Biochemist: The target is a Sporosarcina protein annotated as ubiquitin. Where does our nanobody sit on it?

Target: MYVEVTIDVKKYGAEEFDLRLSDLHTLKKLIDIAWQVRSISEKQREGHWIRVVNKNKAYPGYLTLAECGITTGDRVEVM

Starting nanobody: QVQLQESGGGLVQAGGSLRLSCAASGNISSDDLMGWYRQAPGKEREFVAAILGEDTLAYADSVKGRFTISRDNAKNTVYLQMNSLKPEDTAVYYCASLTRGYWGQGTQVTVSS

Structural biologist: Along the edge of a strand and against the neighboring helix. Every structure and outcome here is computed from models of the complex, not measured. Numbering is sequential along each chain, with no antibody scheme.

Biochemist: Round one pairs the nanobody substitutions Y59H and L98H. What do they replace?

Structural biologist: Y59 in CDR2 shares a backbone hydrogen bond with target D18, and L98 in CDR3 rests against target Q36. The pair brings a large predicted loss. The nanobody can't be placed reliably, and neither substitution can be singled out.

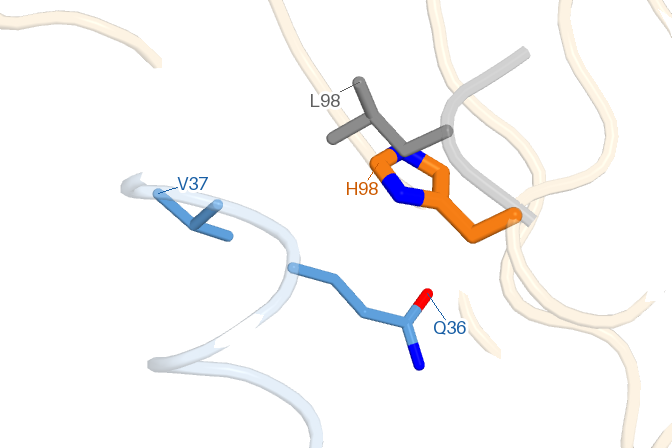
L98H beside target Q36 and V37, with the old side chain gray, the new one orange and target residues blue. Dashes in these pictures mark polar contacts in a single prediction; some don't hold up in repeat predictions, and the text doesn't count them.

Biochemist: What about L57I, in CDR2?

Structural biologist: L57 lies against target R20, and their backbones hydrogen-bond. The substitution is computed to be unfavorable. Isoleucine keeps the bond but loses the packing, perhaps because it branches closer to the backbone.

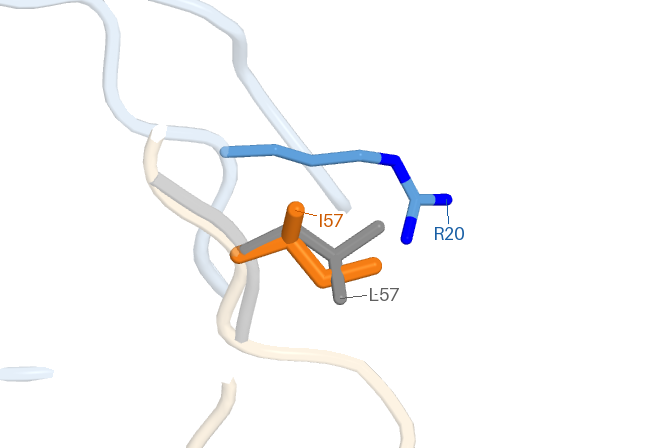
L57I beside target R20.

Biochemist: And D55W with T56W, in the same loop?

Structural biologist: D55 touches target Y2 and bonds through its backbone to target R20, while T56 grazes target L19, R20, L21, H25 and I33. The predicted loss is large, with no dependable pose. Two tryptophans may be too bulky here.

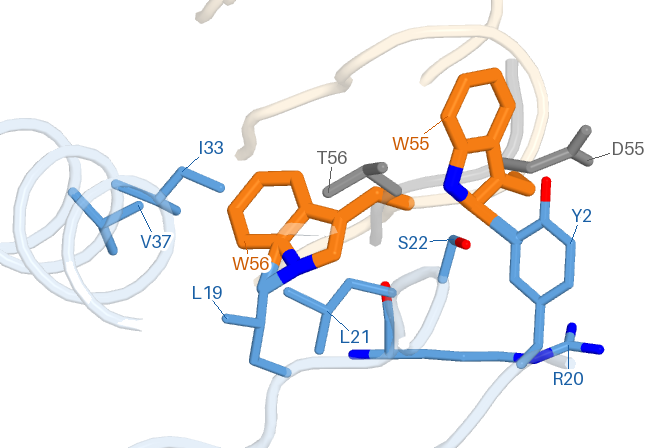
D55W and T56W near target Y2, R20, L21 and I33.

Biochemist: What does Y59L do alone?

Structural biologist: It changes the residue paired with target D18, and is computed to be strongly unfavorable. The placement becomes uncertain, which the contacts don't explain, since leucine could make the same backbone bond.

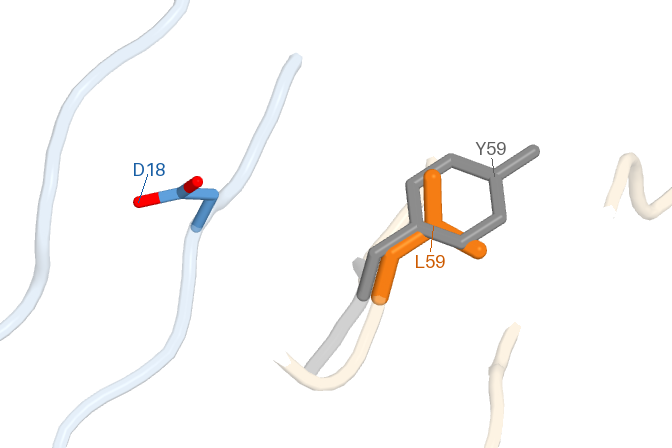
Y59L beside target D18.

Biochemist: How does L52E fare?

Structural biologist: L52, in CDR2, only brushes K29 and I33 on the target helix. This is a predicted gain, so E52 enters the parent sequence, the base for subsequent rounds. Glutamate forms a salt bridge with K29, the likely reason, and nanobody L98 now packs against target V37.

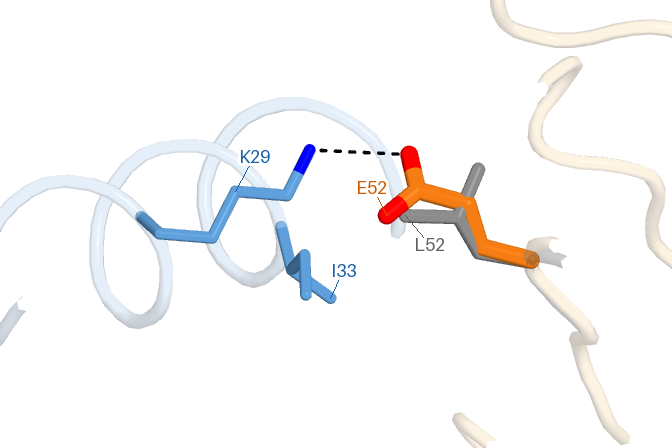
L52E near target K29 and I33.

Biochemist: And L33H, in CDR1?

Structural biologist: Nanobody L33 leans on target Q36. A large loss is predicted, and no convincing complex emerges. A polar ring may fit against the helix less well than leucine.

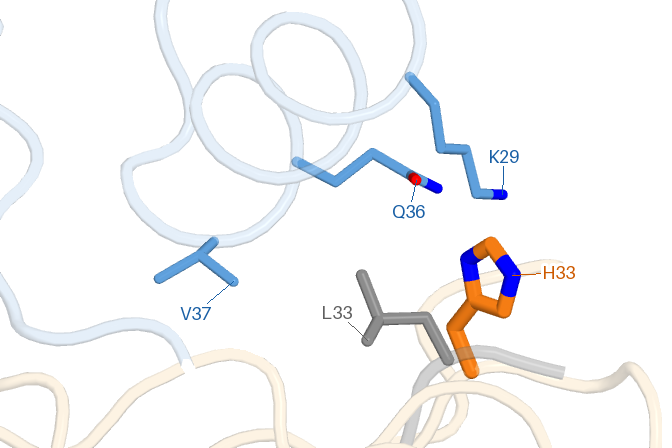
L33H overlaid on the parent's pose, near target K29, Q36 and V37.

Biochemist: What happens with D55E and L57P?

Structural biologist: In this parent, D55 touches and hydrogen-bonds to target Y2, and L57 still pairs with target R20. Together they are computed to be very unfavorable, leaving the pose unresolved. Proline lacks an amide hydrogen and could disrupt the backbone pairing, though D55E may contribute.

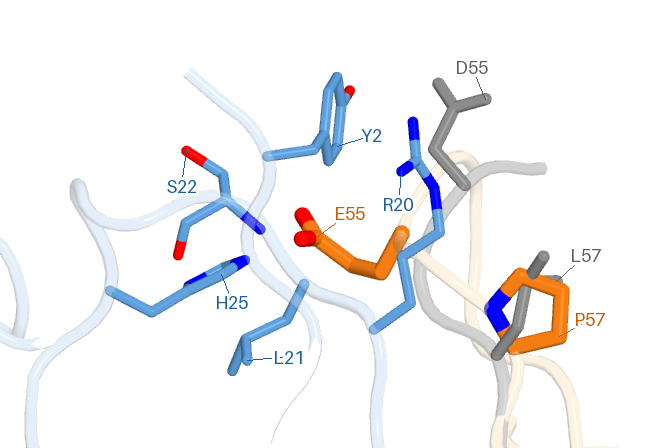
D55E and L57P overlaid on the parent's pose, near target Y2 and R20.

Biochemist: And A58D with Y59P?

Structural biologist: A58 sits against target F17, beside the bond from Y59 to target D18. The result is a large predicted loss, without a trustworthy pose. Either a charge against the aromatic ring or a proline in the paired strand could be responsible.

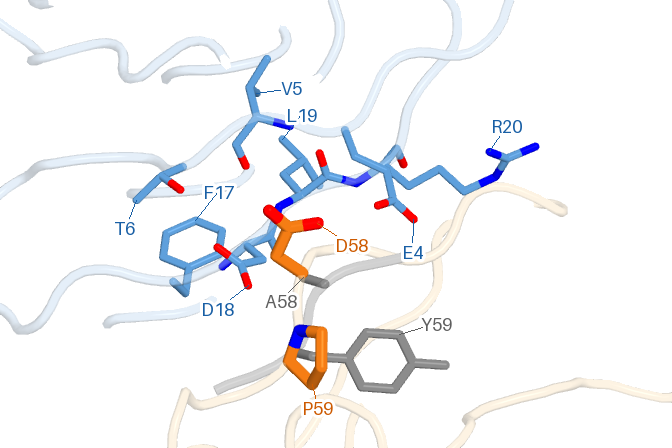
A58D and Y59P overlaid on the parent's pose, near target F17 and D18.

Biochemist: What about A58V and Y59R at those positions?

Structural biologist: Starting from the same contacts with target F17 and D18, this round is computed to be unfavorable. Both contacts survive, V58 also reaches target V37, and R59 forms a salt bridge with target E4. The added contacts leave the loss unexplained.

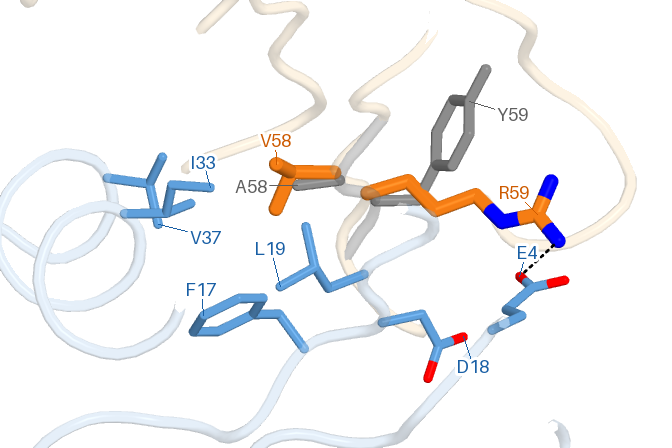
A58V and Y59R near target E4, F17, D18 and V37.

Biochemist: How does L57I do alongside T99H?

Structural biologist: L57 lies against target R20, and T99 in CDR3 skims target Q36. The prediction is essentially unchanged, so the parent sequence stays. I57 again loses its packing, while H99 touches and hydrogen-bonds to Q36. The effects may cancel, but T99H isn't tested alone.

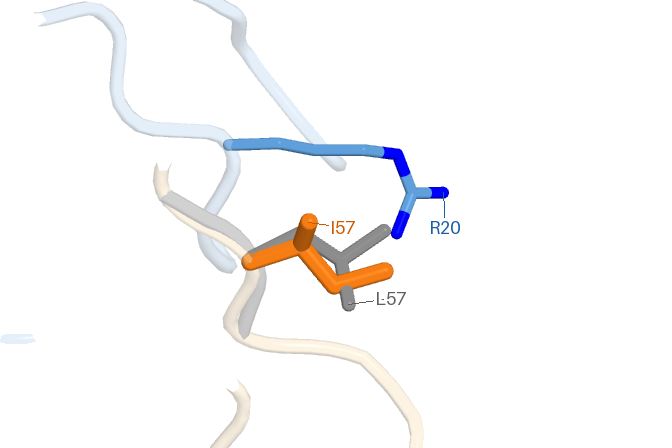
L57I beside target R20.

Biochemist: And L33H with L57V?

Structural biologist: Those leucines contact target Q36 and R20, respectively. Replacing both gives a large predicted loss and no reliable placement. L33H does that by itself, so valine's share is unknown.

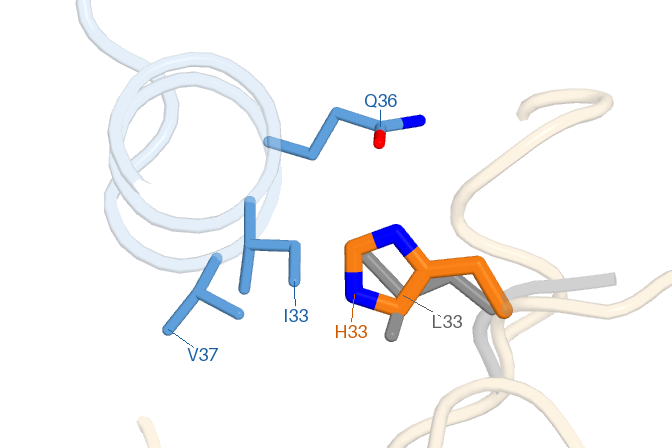
L33H overlaid on the parent's pose, near target I33, Q36 and V37.

Biochemist: What comes of E52Y with T56S?

Structural biologist: E52 holds the salt bridge to target K29, and T56 lightly meets the patch around target L21. The combination is computed to be strongly unfavorable, and the pose is uncertain. Removing the negative charge is a plausible cause, though serine's missing methyl group could matter too.

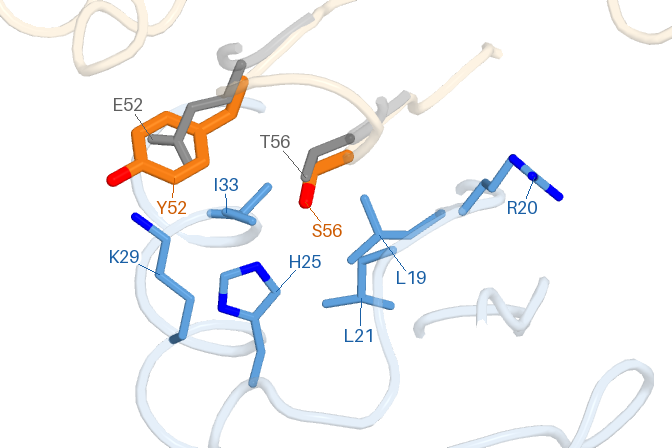
E52Y and T56S overlaid on the parent's pose, near target L21, H25 and K29.

Biochemist: And T56Q by itself?

Structural biologist: It replaces that same light contact, and the predicted loss is large. No pose is well supported. A longer polar side chain may be a poor match for target L19, L21 and I33.

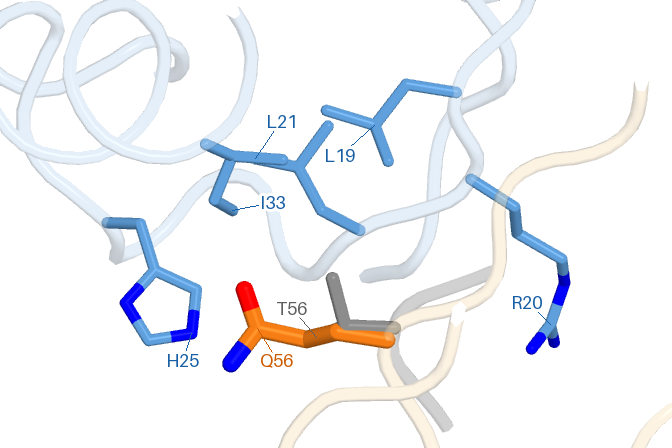
T56Q among target L19, R20, L21, H25 and I33.

Biochemist: What about T56I with Y59S?

Structural biologist: T56 just reaches that patch, and Y59 pairs with target D18. This round is computed to be favorable, and both substitutions join the parent sequence. I56 packs against target L21 and H25, S59 keeps the backbone bond, and nanobody D61 is no longer near the like-charged target E16. Better nonpolar packing is a plausible reason, but neither substitution is isolated.

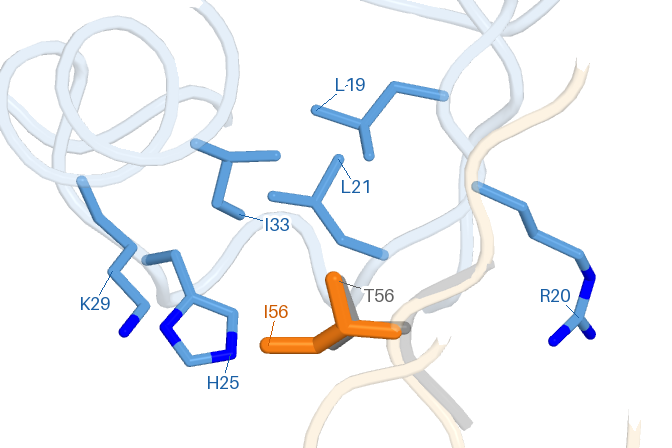
T56I near target L21, H25 and I33.

Biochemist: How do E52R and I56Q fare?

Structural biologist: E52 bridges to target K29, and I56 rests on target L21 and H25. A large predicted loss follows. R52 puts a positive charge beside K29, Q56 trades L21 for target I33, and nanobody L98 leaves target V37. Repulsion and added polarity probably both hurt.

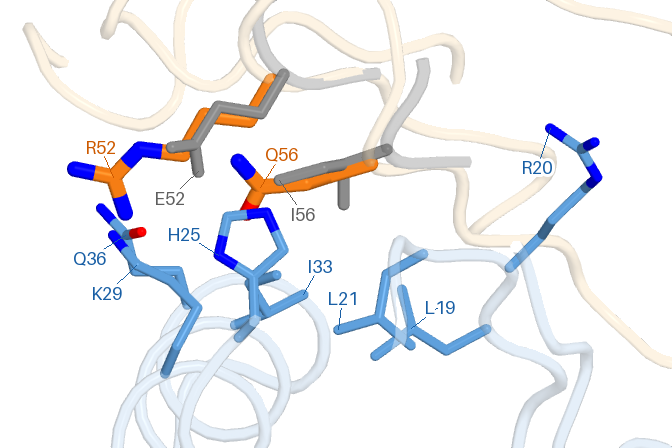
E52R and I56Q near target L21, H25, K29 and I33.

Biochemist: And L33I with D55N?

Structural biologist: L33 contacts target Q36, and D55 bonds to target Y2. The pair is computed to be very unfavorable. The new isoleucine shifts to target I33, while N55 still touches Y2 but bonds to target R20. Nanobody Y37 and L98 gain contacts with target Q36, and L57 with target L19. However, I56 loses target L21 and H25, and F47 loses target R38, which may outweigh those additions.

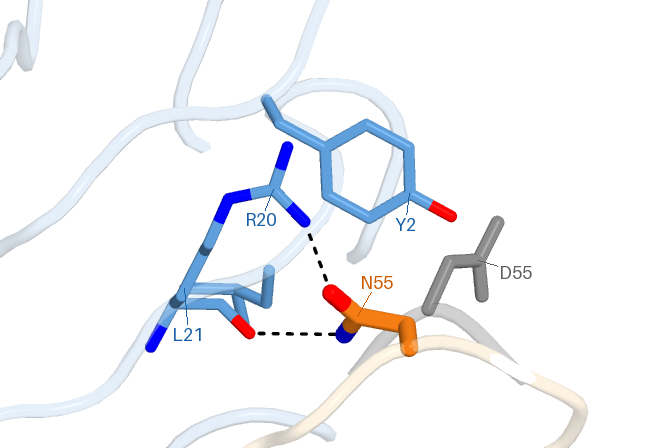
D55N near target Y2, R20 and L21.

Biochemist: Which design comes out best overall?

Structural biologist: The one carrying L52E, T56I and Y59S, a large predicted gain over the start, with a confidently modelled interface.

Final nanobody: QVQLQESGGGLVQAGGSLRLSCAASGNISSDDLMGWYRQAPGKEREFVAAIEGEDILASADSVKGRFTISRDNAKNTVYLQMNSLKPEDTAVYYCASLTRGYWGQGTQVTVSS

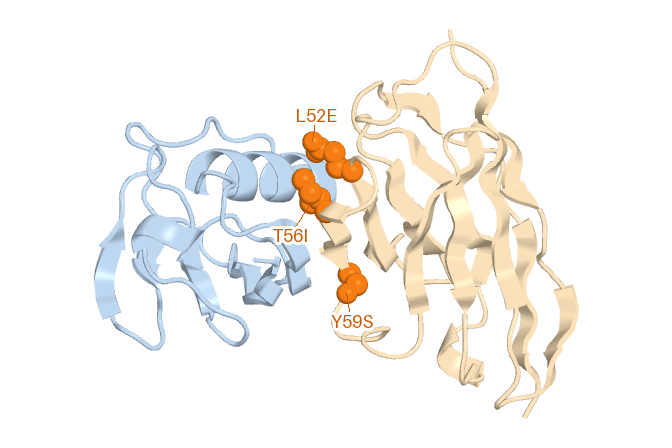
The final complex, with the target pale blue, the nanobody pale orange and the substituted side chains as orange spheres.

Biochemist: So what does this target want from a binder?

Structural biologist: The predictions favor a CDR2 whose backbone pairs with target R20 and D18 through positions 57 and 59. Around that pairing, they favor glutamate at 52 facing target K29, nonpolar isoleucine at 56 against target L21 and H25, and leucine over isoleucine at 57. The best design also keeps D55 on target Y2 and a small A58 on target F17. Position 59 accepts tyrosine, or serine alongside I56, while leucine fares poorly.

On the helix, nanobody L33 meets target Q36, L98 covers target V37, and framework F47 covers V37 and R38. Framework Y37 bonds to the backbone of V37, and back on the strand, nanobody K64 forms a salt bridge with target D18.

The predictions disfavor histidine at 33 and glutamine at 56. With less certainty, because these come in pairs, they also argue against a positive charge at 52, tryptophans at 55 and 56, a charge at 58, and proline in the paired strand.